# Mutating a minibinder against archease

Target, archease from an Ignavibacteria bacterium: MTYKFLDHTADIGIEVIAPDLKQAFIEAIFGLLELIFNKSFKEFDIKNGFEILEIESNDLESLFVDTLNEILFLIDSRKIIPLKPEIIVMSNNTLKLKYNPMNFDYSKFPVQLYVKAVTYHQLEINQSNELTTIKFYLDI

Starting binder, 63 residues: GSNPEFNIIYKGKKIKSPYVDEDGKPYVTAFEILEFFKENEDLSDEELTEKFKKLVEEKKKQQ

In silico complex, binder last:
Amino acid sequence: MTYKFLDHTADIGIEVIAPDLKQAFIEAIFGLLELIFNKSFKEFDIKNGFEILEIESNDLESLFVDTLNEILFLIDSRKIIPLKPEIIVMSNNTLKLKYNPMNFDYSKFPVQLYVKAVTYHQLEINQSNELTTIKFYLDI
Amino acid sequence: GSNPEFNIIYKGKKIKSPYVDEDGKPYVTAFEILEFFKENEDLSDEELTEKFKKLVEEKKKQQ
Repeated sequence: MTYKFLDHTADIGIEVIAPDLKQAFIEAIFGLLELIFNKSFKEFDIKNGFEILEIESNDLESLFVDTLNEILFLIDSRKIIPLKPEIIVMSNNTLKLKYNPMNFDYSKFPVQLYVKAVTYHQLEINQSNELTTIKFYLDI
Repeated sequence: GSNPEFNIIYKGKKIKSPYVDEDGKPYVTAFEILEFFKENEDLSDEELTEKFKKLVEEKKKQQ
């Protein structure tokens, strides 16, 4: 087994394009969920209350990575899908994410792609006057 | 644009997420885009683009 063989497994990424940073983070969550479950959750909702997730990180790049890895933790460890995600407070190093937690099991929502982590590898966050883009890669 | 969107990246190639229908449901999901890339690794960018357009049109007709 050689070092090169392991490097080939890390070539899956998502590029997000949105009007601003909040919408870019939210679109990234939707893209990640759609890739994992082979289903769009943009129109899903549940009438069962909400949760607020607070994240504090060192910079914007770490805020993004920490946020998306918390989404993976919700799926993997808590067996919930965060519906109607909304960022209610945001700075370059903190955010509050509101969502409606939907409990699921793998028989109803089979995981089609296992994502181990969202990584810093080739992570790019670019903000302009009219557009925010985020390119990020997945550890499968 | 005015609406957020995403693209799937696979081995340096990028496919734009397809348009959604009236209800916001994608014609082709992110996972389906990834599987499309895996099944068509040997195609040129022009061939991928054309084959993907046909896939989207076929999905639209099934509505």

The binder's first strand and the loop after it pair with a target strand through backbone hydrogen bonds to target D11, G13, E15 and I17. Alongside runs a target helix bearing E27, G31, E34 and L35. The binder's first helix meets the end of that helix and the target loop residues N38, Q112 and L113.

All structures and effects here are model predictions, untested by experiment. Each mutant is compared with the template, the best design so far. Residues belong to the binder unless marked as the target's.

## The first helix and the paired strand

F37L/E41P probably leaves the binder holding the target more tightly, according to the prediction. Neither position, in the first helix and the following loop, keeps a steady target contact before or after, and L34 loses its packing against target L113. The contacts do not explain the gain, and neither mutation can be credited alone. Both enter the template.

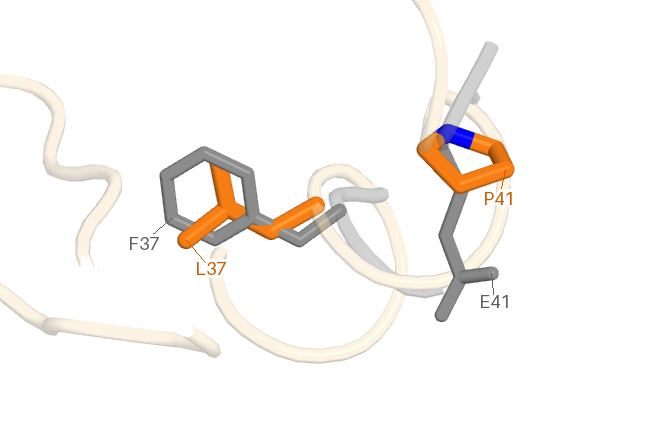
F37L/E41P, with old side chains gray and new ones orange; target residues, blue in close-ups, are too distant to appear here. Throughout, dashed lines are the polar contacts of just the one model drawn; the discussion ignores those that don't recur across predictions.

The modeled complex suggests that E5H/I8H greatly loosens binding relative to the template. E5 pairs its backbone with target I17 and rests against it, while I8 only grazes target G13 and I14. With both histidines in the strand, the binder cannot be placed reliably, so there are no new contacts to interpret. The template stands.

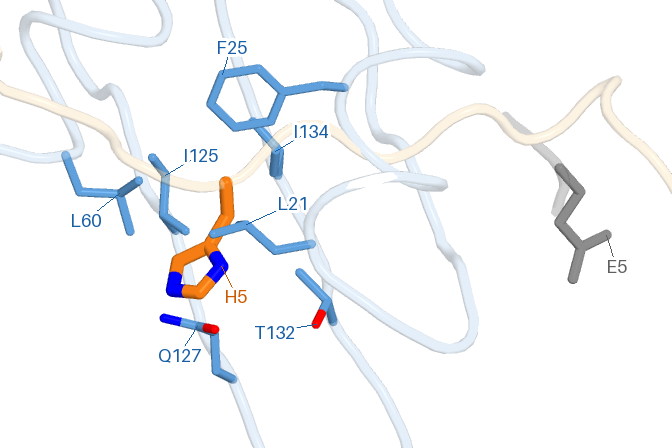
E5H, with the mutant laid onto the earlier design's pose, and target residues including L21, F25, L60 and I134.

In simulations of the complex, the F6L mutant is predicted to bind about as favorably as the template. Leucine keeps the ring's contacts with target I14, E27 and G31 but gives up target V16 and E34. A smaller hydrophobic side chain seems adequate between the target's strand and helix, but with no clear gain, F6 stays.

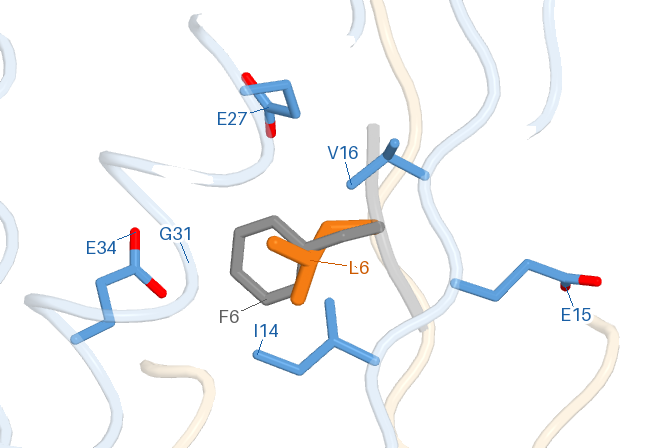
F6L among target I14, V16, E27, G31 and E34.

I8L is predicted to leave the binder gripping the target far less tightly. Where isoleucine brushes target G13 and I14, leucine reaches target L35, so an added contact need not help. Isoleucine's β-branched shape may support the paired strand better, and I8 is kept.

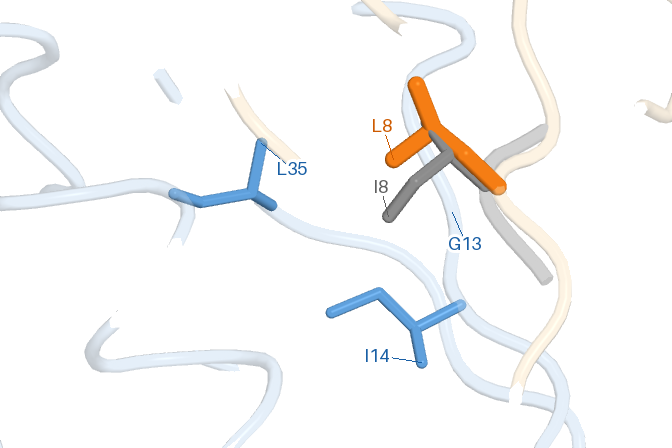
I8L beside target G13, I14 and L35.

Modeling suggests that E32D loosens binding compared with the template. Both acids, on the first helix, only skim target N38, so the contacts offer no explanation. Aspartate's lower preference for helices is one possible cause. E32 remains.

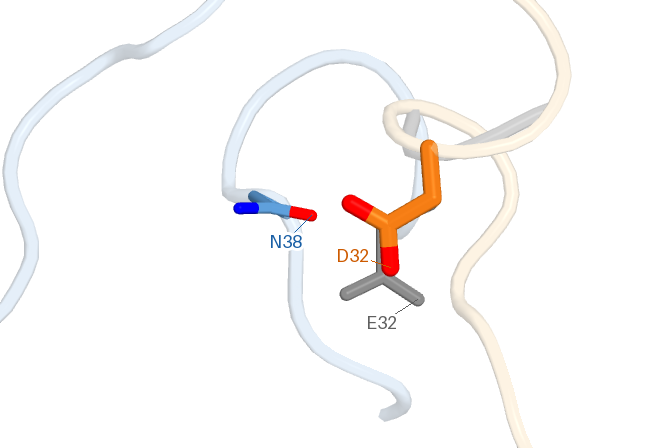
E32D near target N38.

In simulations, E5V/I9P is computed to bind far less favorably than the template. No dependable arrangement of the complex emerges. In the template, E5 pairs with target I17, while I9 pairs with target G13 and lies against target K135 and Y137. Proline lacks a backbone amide hydrogen and could break this pairing, although its effect cannot be separated from that of E5V. Both are dropped.

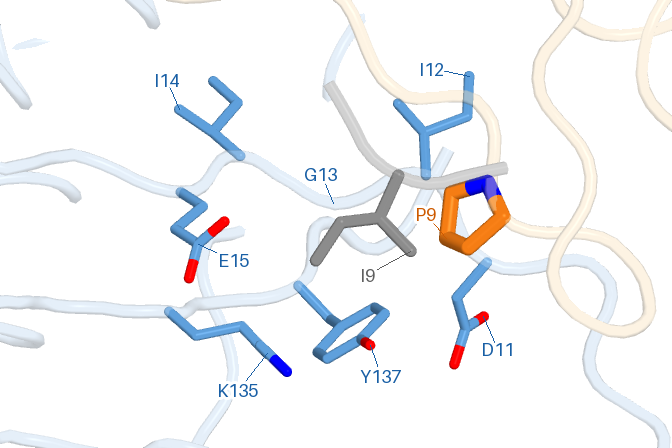
I9P with target G13, K135, Y137 and neighboring strand residues.

N7L/I9T is expected to leave the binder much more weakly bound. Both backbone pairings survive. L7 trades asparagine's additional hydrogen bond to target E15 for packing against target E15 and I17. T9 still meets target G13 but loses target K135 and Y137, and K14 now sits near the like charge of target K135. Lost hydrophobic cover at position 9 is a plausible cost, though neither mutation is isolated. The template is unchanged.

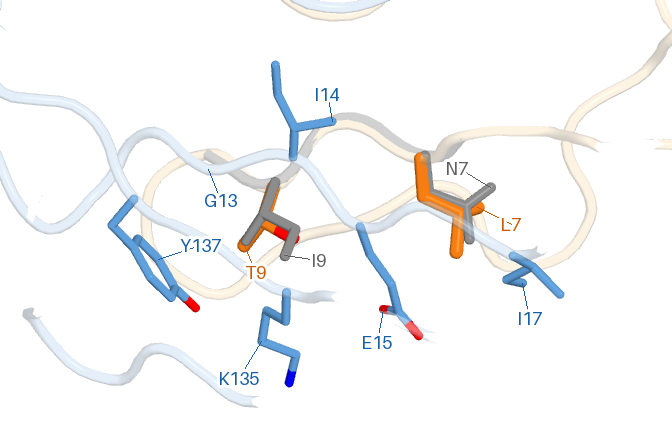
N7L/I9T facing target G13, E15, I17, K135 and Y137.

The modeled complex suggests that N7S tightens binding relative to the template. Serine keeps the backbone pairing with target E15 and loses asparagine's additional hydrogen bond to it. No new contact accounts for the gain; a compact side chain may simply sit more easily on the paired strands. N7S joins the template.

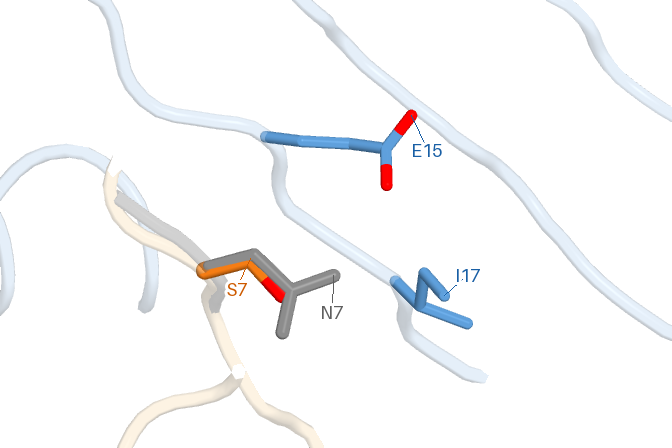
N7S opposite target E15 and I17.

## Contacts with the target's loops

In simulations, F31Y is predicted to bind more favorably than the template. From the first helix, either ring nestles against target L35, N38, Q112 and L113. Tyrosine's hydroxyl may suit this partly polar patch while the ring still covers the leucines, though no new hydrogen bond appears. F31Y is carried forward.

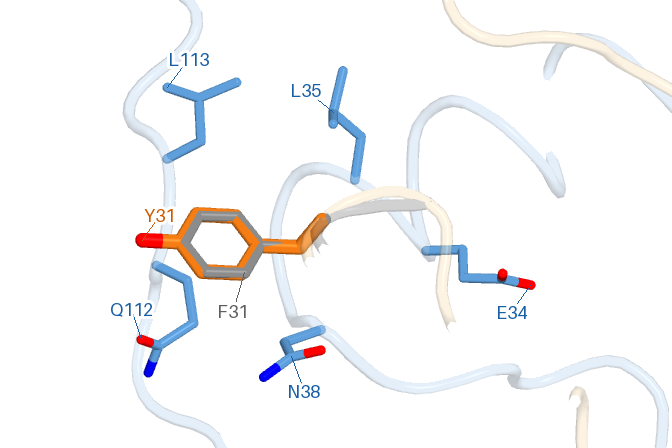
F31Y among target L35, N38, Q112 and L113.

By prediction, P26A leaves the binder less tightly attached. The loop proline leans on target S40, whereas alanine makes no lasting target contact. Elsewhere, K14 stops packing against target E15 and I8 reaches target L35. Proline may supply both a small contact surface and useful loop stiffness, and it stays.

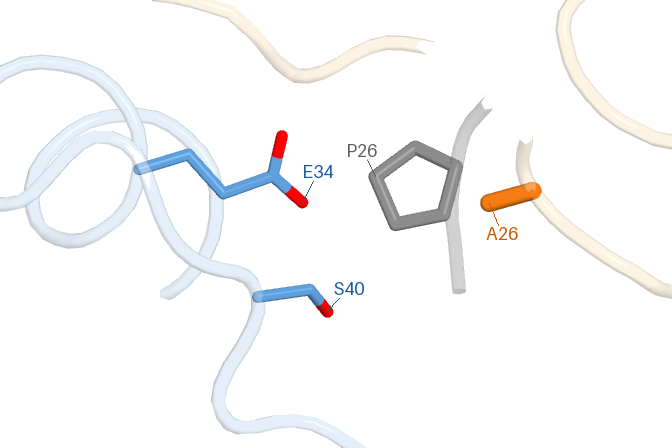
P26A near target E34 and S40.

## Around the target's strand and helix

The modeled complex suggests that F6Y loosens binding sharply versus the template. Tyrosine retains target V16, E27 and E34 and adds a hydrogen bond to the last, but loses target G31. K14 also loses its packing against target E15. Glycine lets a nonpolar group lie close to a helix, and accommodating the hydroxyl may pull the ring off that spot. F6 is retained.

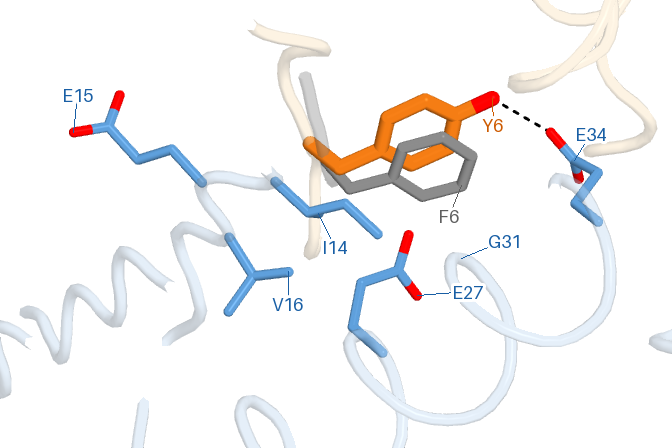
F6Y with target V16, E27, G31 and E34.

In simulations, P4L is predicted to bind far less favorably than the template. Proline, just before the first strand, spans target A18, P19, Q23 and E27. Leucine keeps target A18 and P19 but lets go of the helix residues, and K14's packing against target E15 is again absent. The compact proline ring seems better shaped to bridge this corner, so P4 stays.

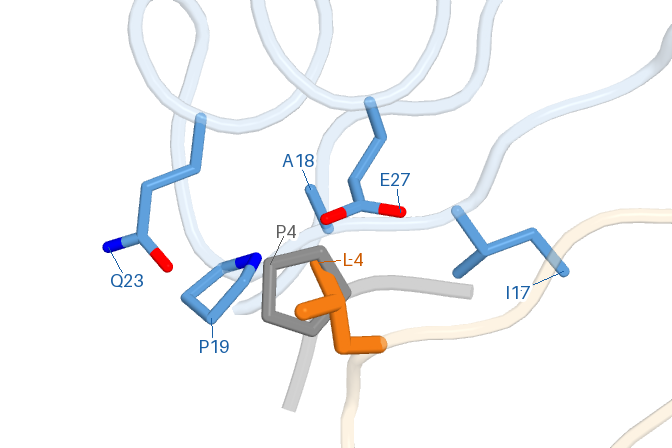
P4L beside target A18, P19, Q23 and E27.

E5L is predicted to leave the binder holding on far less tightly. The backbone bond to target I17 persists, and the changes lie elsewhere: K14, P26 and T29 lose packing against target E15, S40 and E34, respectively, while I8 gains target L35. Replacing the charged side chain may shift how the binder sits, though the local contacts do not show why. E5 is kept.

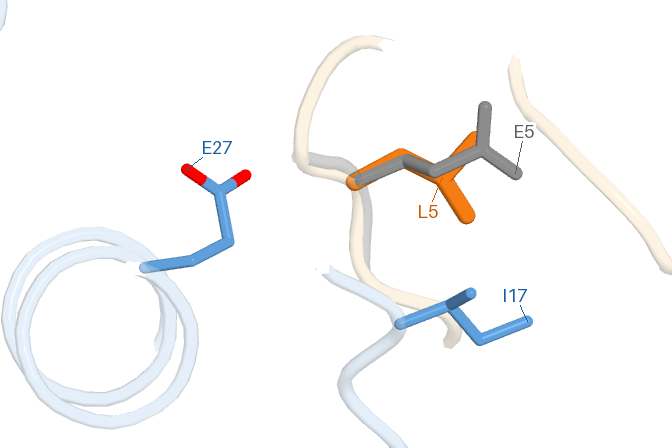
E5L near target I17 and E27.

Modeling suggests that F6K/L34G greatly loosens binding compared with the template. The mutant has no trustworthy placement on the target. Lysine brings a charge to where F6 covers target V16 and G31, and glycine removes the side chain with which L34 meets target I12, L35 and L113. Either could disrupt the hydrophobic center of the interface, and neither is adopted.

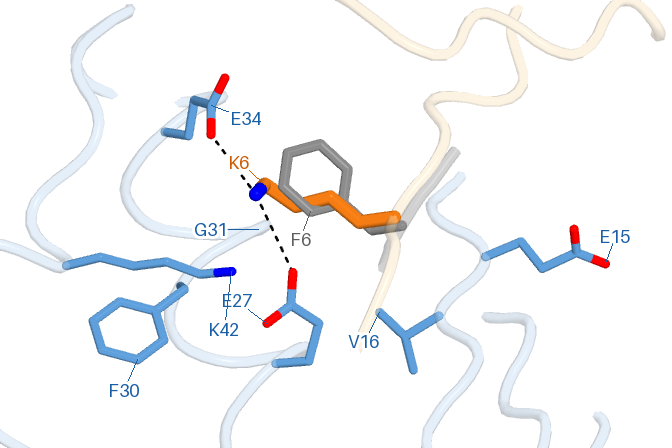
F6K with target V16, E27, F30, G31 and E34.

In simulations, D23E is computed to bind about as favorably as the template. Either acid at this loop position makes only glancing contact with target E43, so the extra length appears to matter little at the rim. D23 remains.

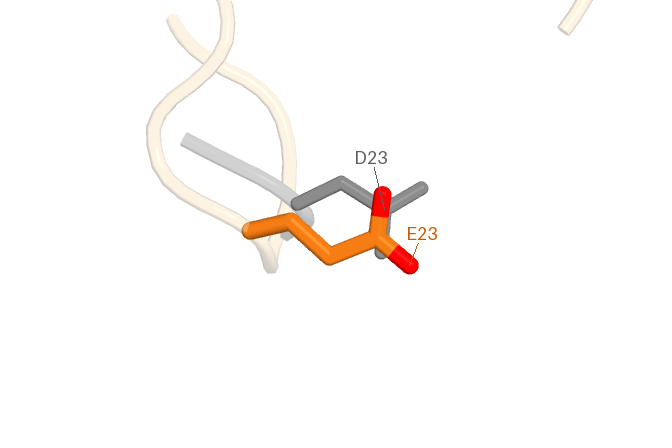
D23E, with no target residue near enough to be drawn.

F6W is expected to leave the binder far less tightly bound. Tryptophan keeps target V16, G31 and E34 but loses target E27. Farther away, P26 loses target S40, L34 loses target L113, and T29 exchanges target E34 for target K39. The larger ring may wedge the binder out of position. The template keeps F6.

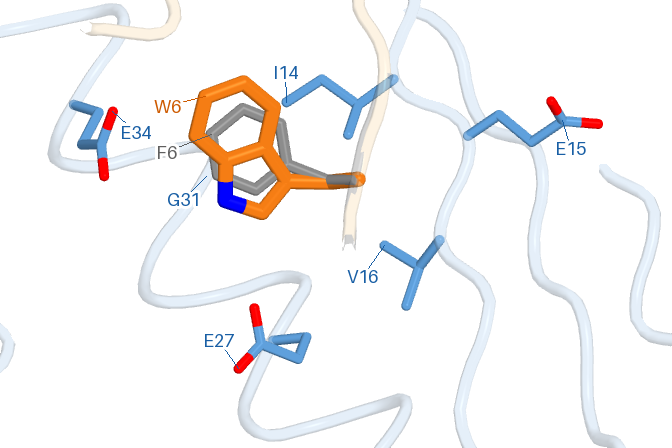
F6W among target V16, E27, G31 and E34.

## The whole interface

The best design carries N7S/F31Y/F37L/E41P. It is predicted to bind far better than the starting binder, and its interface is modeled with confidence.

Final binder: GSNPEFSIIYKGKKIKSPYVDEDGKPYVTAYEILEFLKENPDLSDEELTEKFKKLVEEKKKQQ

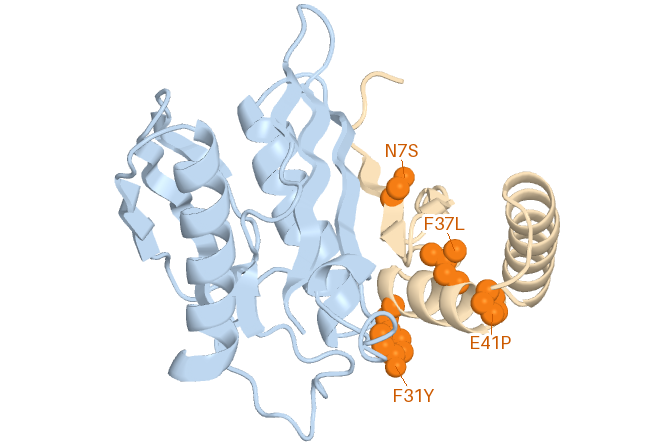
The final complex, with the target pale blue, the binder pale orange and side chains that differ from the start as orange spheres.

The predictions favor a binder that extends the target's sheet, with positions 5, 7, 9 and 11 pairing with target I17, E15, G13 and D11. Along this strand they prefer glutamate to leucine at 5, serine to asparagine at 7, and isoleucine to leucine at 8. The best design also keeps I9 against target K135 and Y137, and a salt bridge from K14 to target E15. Proline and threonine at 9 fare poorly, but appear only alongside other mutations.

Over target G31, the models favor a moderately sized nonpolar side chain at 6, phenylalanine or leucine. Tyrosine is preferred at 31, where the surroundings are partly polar. L34 covers the hydrophobic patch of target I12, L35 and L113, while T29 and A30, never varied, hydrogen-bond to target N38 and E34. Prolines are favored at 4 and 26, as is the L37/P41 pair away from the interface.

The predictions argue against tyrosine or tryptophan at 6, aspartate at 32, and judging a mutation only by the contacts it adds.